User: The target is a nucleotidyltransferase domain-containing protein from Eggerthellaceae, possibly just one domain of it.

Target sequence: MQGNRFQGKGAAMTNADDIGKALAEIAPRYGIAKAFLFGSYARGEQTESSDIDLVIDLERPLGFKRSELYEALESRLGHKVDLVFGAGQLYAPVRERFDVDKVVVYAT

Starting nanobody, numbered sequentially: QVQLQESGGGLVQAGGSLRLSCAASGGTFRLKVMGWFRQAPGKEREFVAASLKSFDSTYYADSVRGRFTISRDNAKNTVYLEMNSLKPEDTAVYYCAASSLYVNPGGSPGNFDFWGQGTQVTVSS

Model: All structures and outcomes here are computed predictions, with no binding measurements behind them.

User: The first variant changes the nanobody with Ser54→Lys, Phe55→Leu and Tyr59→Phe in CDR2, and Asn104→Lys in CDR3. The starting design has no reliable placement on the target, so the old residues have no known partners. Is the prediction better, worse or a tie?

Model: Worse. The variant adds positive charge and removes an aromatic ring, but its placement is also uncertain, so contacts offer no explanation. The starting design remains the parent.

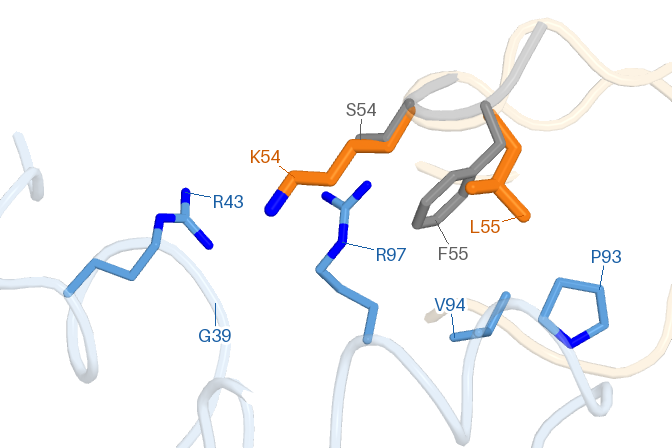
Phe55→Leu and Ser54→Lys near target Gly39, Val94 and Arg97, with the old binder laid onto the new pose, old side chains gray, new ones orange and target residues blue. Each close-up shows one of several predicted models, with close polar atoms joined by dashes; the description keeps to bonds found in a majority of the models.

User: Are Leu52→Ala, Leu101→Ile, Tyr102→Phe and Asn104→Asp, all at sites without established contacts, predicted to harm binding?

Model: Yes, the set is predicted to be deleterious. Among other changes, binder position 102 loses its hydroxyl and 104 becomes acidic, but no trustworthy complex shows whether either matters.

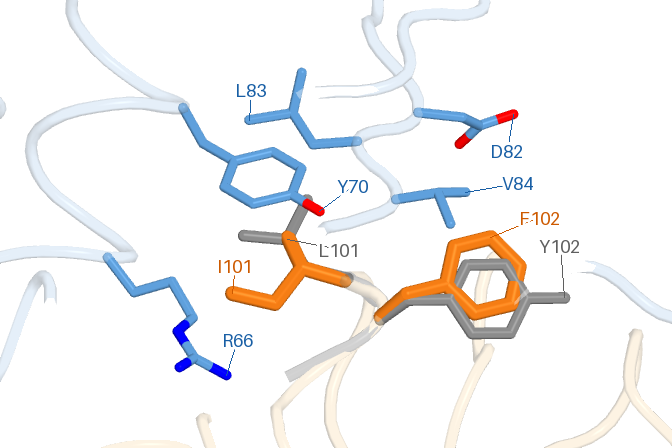
Tyr102→Phe and Leu101→Ile near target Tyr70, Asp82 and Val84, with the old binder overlaid on the new pose.

User: Does predicted binding rise after Arg30→Glu in CDR1 and Tyr102→Ala in CDR3? Neither old residue has a defined partner.

Model: No, it falls. One replacement reverses a charge and the other removes a large ring. Their effects cannot be separated, and the binding geometry stays unresolved.

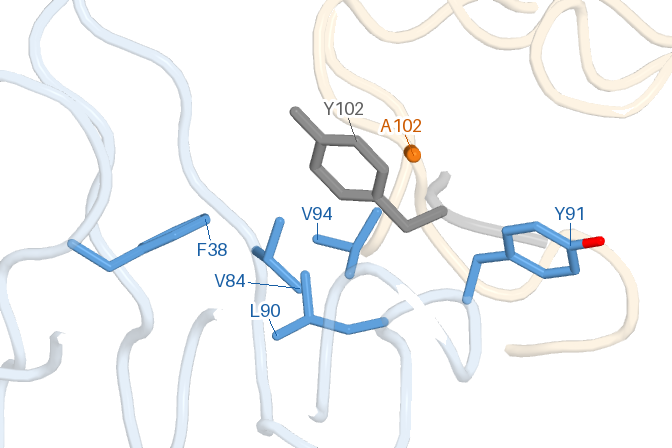
Tyr102→Ala beside target Phe38, Val84, Leu90 and Tyr91.

User: How would you tag Arg30→Ile with Leu52→Glu, again at sites with unknown contacts?

Model: Worse, by prediction. The pair shifts the binder's loops toward negative charge, but without a dependable pose I cannot tie the loss to repulsion.

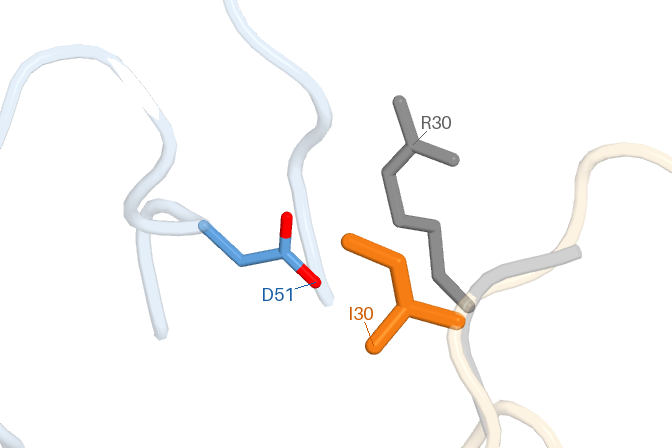
Arg30→Ile near target Asp51, with the old binder superimposed on the new pose.

User: Take Ser54→Val, Leu101→Phe, Tyr102→Asn and Asn104→Leu, none with a known contact in the parent. Is that deleterious?

Model: Yes, it is expected to be. Three sites become more hydrophobic while binder position 102 becomes smaller and polar, and no definite interface emerges.

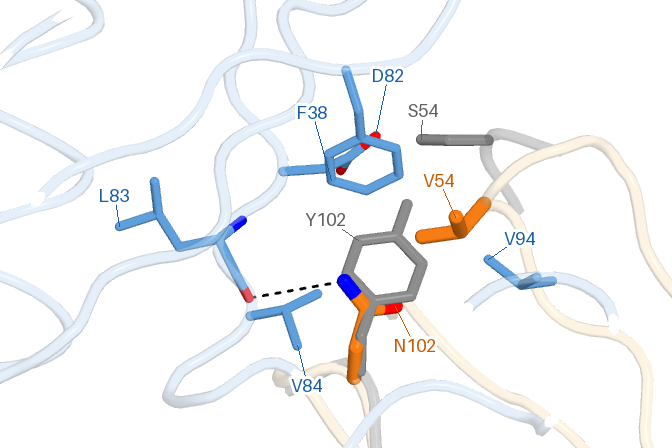
Tyr102→Asn and Ser54→Val near target Phe38, Asp82 and Val94, with the old binder laid onto the new pose.

User: Determine whether binding rises after Pro105→Phe alone. This CDR3 proline has no assigned partner.

Model: No, predicted binding falls, and the nanobody's placement remains doubtful. Proline restricts the backbone, so losing it may loosen the loop, though no contacts confirm that.

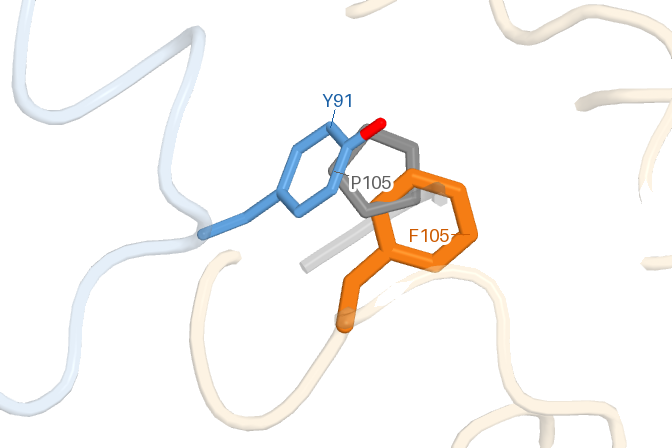
Pro105→Phe beside target Tyr91, with the old binder overlaid on the new pose.

User: Tag Leu101→Asn with Pro105→Glu as better, worse or tie. What the old residues touch is unresolved.

Model: The computed outcome is worse. Two nonpolar CDR3 residues turn polar, and the proline is again removed, but the complex is too uncertain to suggest a cause.

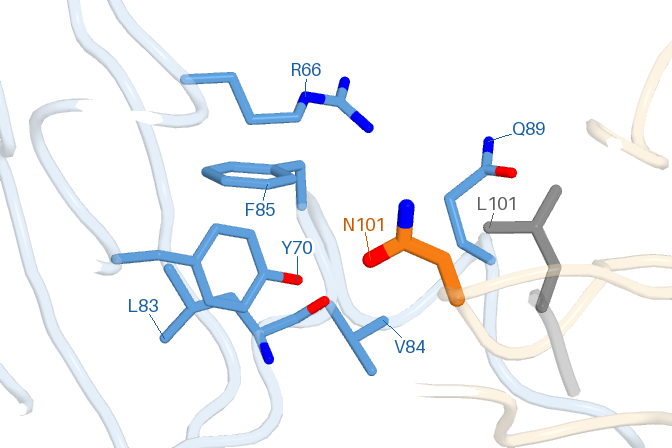
Leu101→Asn near target Arg66, Tyr70, Val84 and Phe85.

User: Is Leu52→Gln with Tyr102→Arg deleterious? Neither site has a dependable contact in the parent.

Model: Yes, according to the prediction. Both new side chains are flexible and polar, and neither can be assigned a target partner.

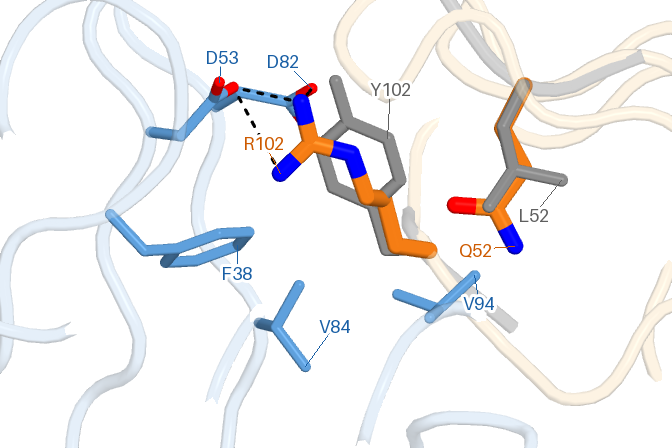
Tyr102→Arg and Leu52→Gln near target Phe38, Asp53 and Asp82, with the old binder superimposed on the new pose.

User: Does binding rise with Leu52→Ile and Pro105→Ala, also at sites without defined contacts?

Model: No, it is predicted to fall, with the pose still unsettled. Even mild replacements alter branching and backbone freedom, but nothing shows which is responsible.

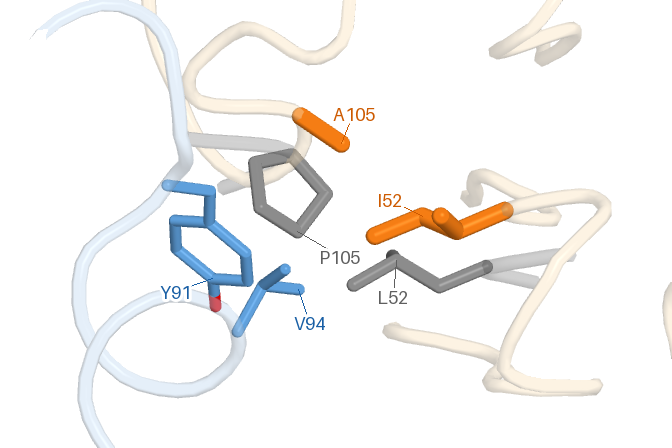
Leu52→Ile and Pro105→Ala beside target Tyr91 and Val94.

User: What tag goes to Lys32→Phe, Phe55→Thr, Tyr59→Lys and Asn104→Val? Their partners in the parent are unknown.

Model: Predicted worse. CDR1 loses a positive charge and CDR2 loses two aromatic rings. No credible docking appears, so the cause stays open.

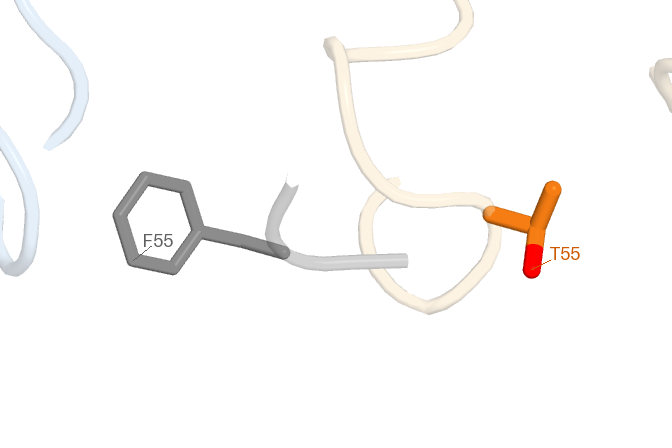
Phe55→Thr, with the old binder laid onto the new pose and no target residue near enough to draw.

User: Is Lys32→Gly with Asn104→Tyr deleterious? Neither old side chain is reliably located against the target.

Model: Yes, the pair is modelled as deleterious. Glycine frees the CDR1 backbone and tyrosine adds bulk to CDR3, but there are no firm contacts to interpret.

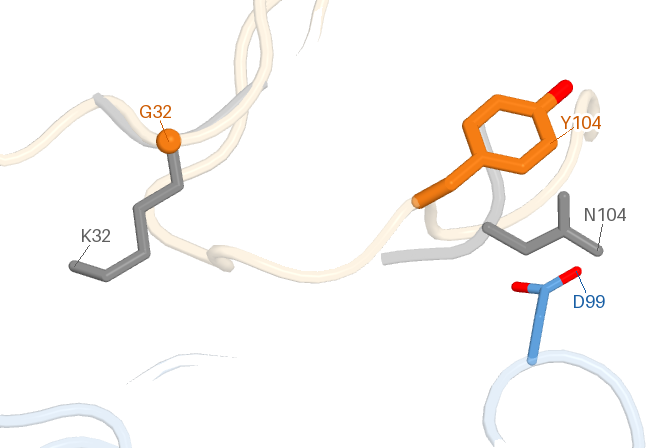
Lys32→Gly and Asn104→Tyr with target Asp99, the old binder overlaid on the new pose.

User: Determine whether binding rises after Leu52→Pro. The leucine has no established target contact.

Model: No, computed binding falls and the pose stays uncertain. Proline lacks a backbone NH and could distort the start of CDR2, though that is conjecture. The parent is still the starting design.

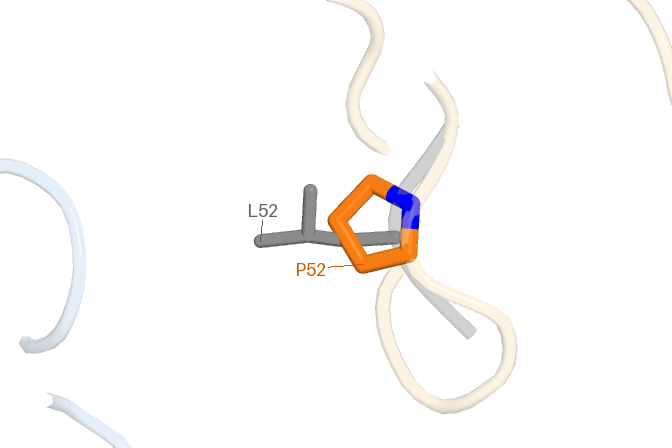
Leu52→Pro, with the old binder superimposed on the new pose and no target residue within drawing range.

User: Tag Phe29→Tyr in CDR1 with Ser54→Thr in CDR2. Neither old residue has a known partner.

Model: Better, by prediction, and the nanobody now takes a well-defined position. Binder Tyr29 rests against target Lys80, and binder Thr54 against target Phe38. Threonine keeps serine's hydroxyl and adds a methyl group, which may suit an aromatic neighbor, while tyrosine offers a polar-tipped ring to the lysine. Neither replacement can take the credit alone. This variant becomes the parent.

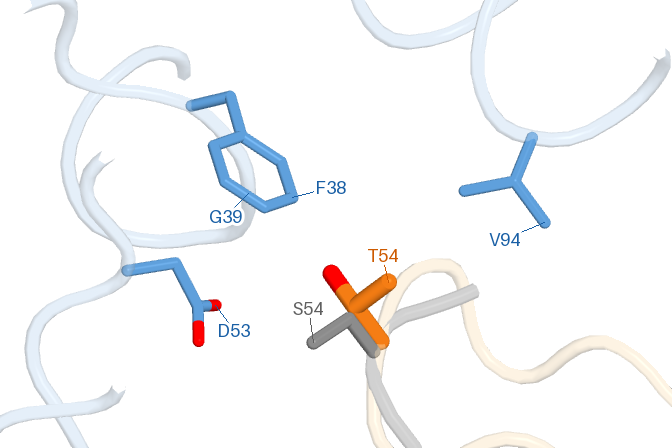
Ser54→Thr beside target Phe38, Gly39, Asp53 and Val94.

User: Now Tyr29→Arg, Arg30→His, Asn104→Trp and Pro105→Phe. Binder Tyr29 lies against target Lys80, Arg30 grazes target Val81 and Asp82, and Asn104 and Pro105 both meet target Tyr91. Is this deleterious?

Model: Yes, the predicted loss is large, and the defined pose disappears. Arginine could be repelled by target Lys80, and two bulky rings could crowd target Tyr91. Pro105→Phe is also unfavorable alone in the starting design, but any of the four may contribute here. The parent is kept.

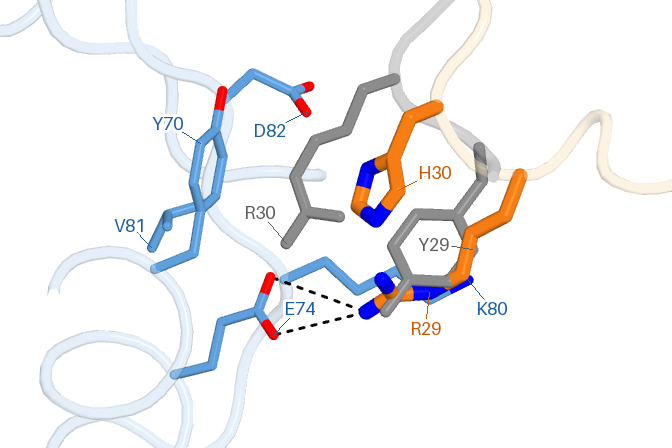
Tyr29→Arg and Arg30→His near target Tyr70, Glu74, Lys80 and Asp82.

User: Binder Ser57, in CDR2, hydrogen-bonds to target Arg97. Does binding rise after Ser57→Leu?

Model: Yes, predicted binding rises. Leu57 only brushes target Val94 and Arg97. The serine's hydrogen bond is gone, as is one from the backbone of binder Phe55 to Arg97, while binder Lys32 comes into contact with target Asp82.

These contacts do not readily explain the gain. Possibly the lost bonds are worth little because water competes for them, and leucine suits the nonpolar parts of this helix. Leu57 is carried into the new parent.

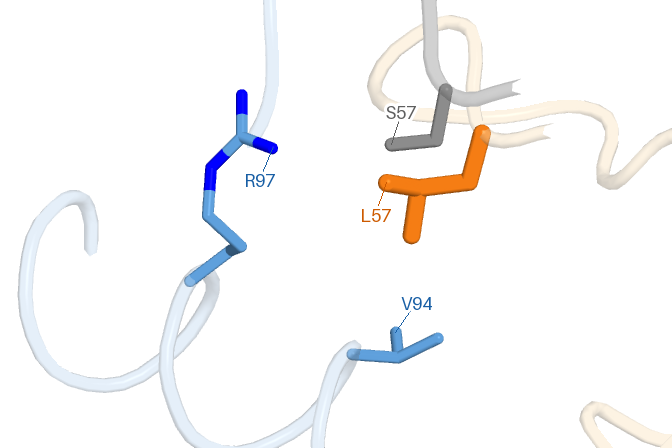
Ser57→Leu beside target Val94 and Arg97.

User: Tag the variant with Val33→Ile, Phe55→Tyr, Val103→Ala and Phe112→Tyr. Binder Phe55 sits against target Phe38, Val94 and Arg97, and Val103 lightly touches target Tyr91. Val33 and Phe112 make no steady contact.

Model: The prediction is better. Binder Tyr55 keeps the phenylalanine's contacts, extends to target Gly39 and Asp101, and hydrogen-bonds to Asp101 and the backbone of target Phe98. Binder Ala103 still just reaches Tyr91, and Ile33 and Tyr112 have no lasting partners. Elsewhere, binder Leu57 settles against Arg97, while binder Tyr102 loses contact with Val94.

The new hydroxyl at 55 is the most plausible cause, since it adds polar bonds while the ring stays packed, but the variant does not isolate it. All four replacements pass into the parent.

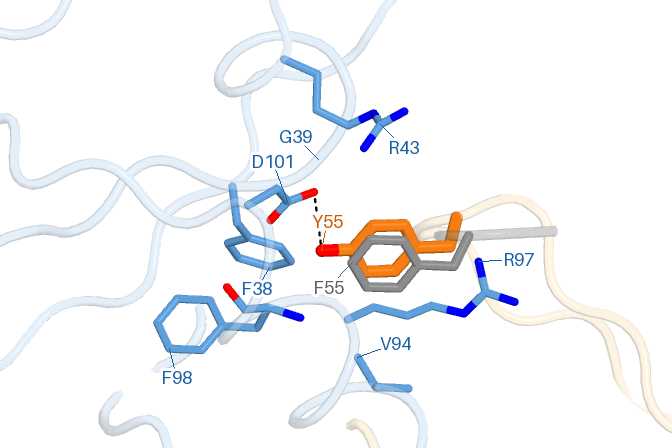
Phe55→Tyr among target Phe38, Gly39, Val94, Arg97, Phe98 and Asp101.

User: That tyrosine touches target Phe38, Gly39, Val94, Arg97 and Asp101, with hydrogen bonds to Asp101 and the Phe98 backbone. Is Tyr55→Trp deleterious?

Model: Yes, it is predicted to weaken binding. Trp55 lies against target Phe38, Val94, Arg97 and Phe98 and still hydrogen-bonds to Asp101, but loses the Gly39 contact and the bond to the Phe98 backbone. Binder Thr54 also loses a hydrogen bond to target Asp53. Binder Lys53 gains a salt bridge to that aspartate, and binder Tyr102 gains contact with Phe38 and Val94.

The larger ring probably shifts the loop, and its NH can only donate a hydrogen bond, whereas tyrosine's hydroxyl can also accept one. The parent keeps Tyr55.

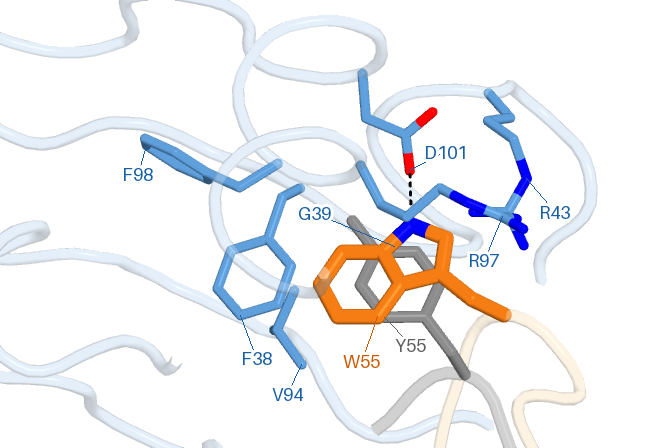
Tyr55→Trp among target Phe38, Gly39, Val94, Arg97, Phe98 and Asp101.

User: Binder Tyr102 hydrogen-bonds to target Asp82, nestles against Val84 and Leu90, and shares a backbone-to-backbone hydrogen bond with target Tyr91. Determine whether binding rises after Tyr102→Thr.

Model: No, predicted binding falls sharply, and the nanobody can no longer be placed reliably. Threonine has a hydroxyl, but is probably too short to reach Asp82 or cover the hydrophobic surface beside it. The earlier losses with Phe, Ala, Asn and Arg here fit that reading, though each comes with other replacements and an uncertain pose. The parent keeps Tyr102.

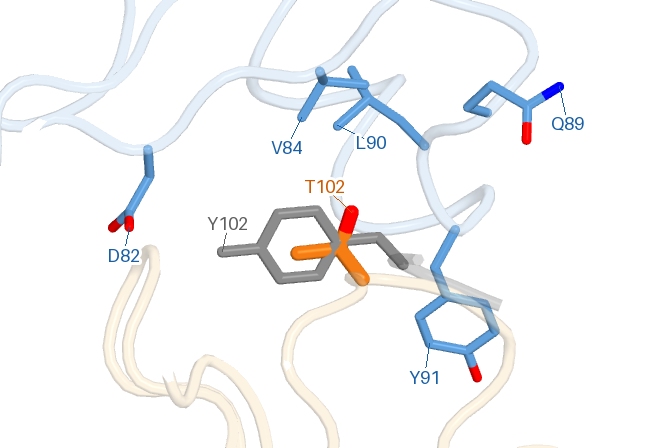
Tyr102→Thr beside target Asp82, Val84, Leu90 and Tyr91.

User: Which design is best overall?

Model: The one carrying Phe29→Tyr, Val33→Ile, Ser54→Thr, Phe55→Tyr, Ser57→Leu, Val103→Ala and Phe112→Tyr. It is predicted to be far better than the start, with a confidently modelled interface.

Final sequence: QVQLQESGGGLVQAGGSLRLSCAASGGTYRLKIMGWFRQAPGKEREFVAASLKTYDLTYYADSVRGRFTISRDNAKNTVYLEMNSLKPEDTAVYYCAASSLYANPGGSPGNYDFWGQGTQVTVSS

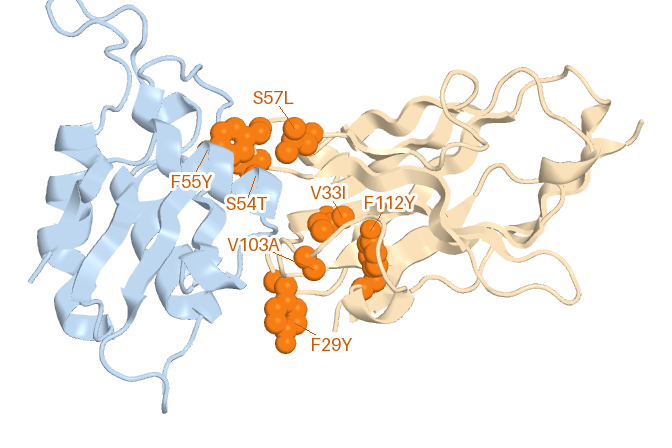
The whole final complex, with the target pale blue, the binder pale orange and side chains that differ from the start as orange spheres.

User: What does this target want from a binder?

Model: The predictions favor two tyrosines, each combining ring packing with hydrogen bonds. Binder Tyr55 lies between the target's Phe38–Gly39 loop and the helix bearing Val94 and Arg97, bonding to Asp101 and the Phe98 backbone. Binder Tyr102 covers target Val84 and Leu90, bonds to Asp82, and pairs its backbone with Tyr91.

Around them, the favored design meets acidic target residues with positive or hydroxyl-bearing side chains. Binder Lys32 forms a salt bridge with Asp82 and a hydrogen bond to the Leu83 backbone, Lys53 pairs with Asp51, and Thr54 bonds to Asp53 while touching Phe38. Binder Leu57 lies along Arg97, Arg30 rests on Tyr70, and Tyr59, Asn104 and Pro105 gather around Tyr91. Most of these are not varied alone, so their individual worth is less certain.

The predictions disfavor shortening binder Tyr102, enlarging Tyr55 to tryptophan and, on weaker evidence, replacing Pro105 or putting proline at 52. They also caution against keeping every hydrogen bond for its own sake, since position 57 fares better with leucine than with a hydrogen-bonding serine.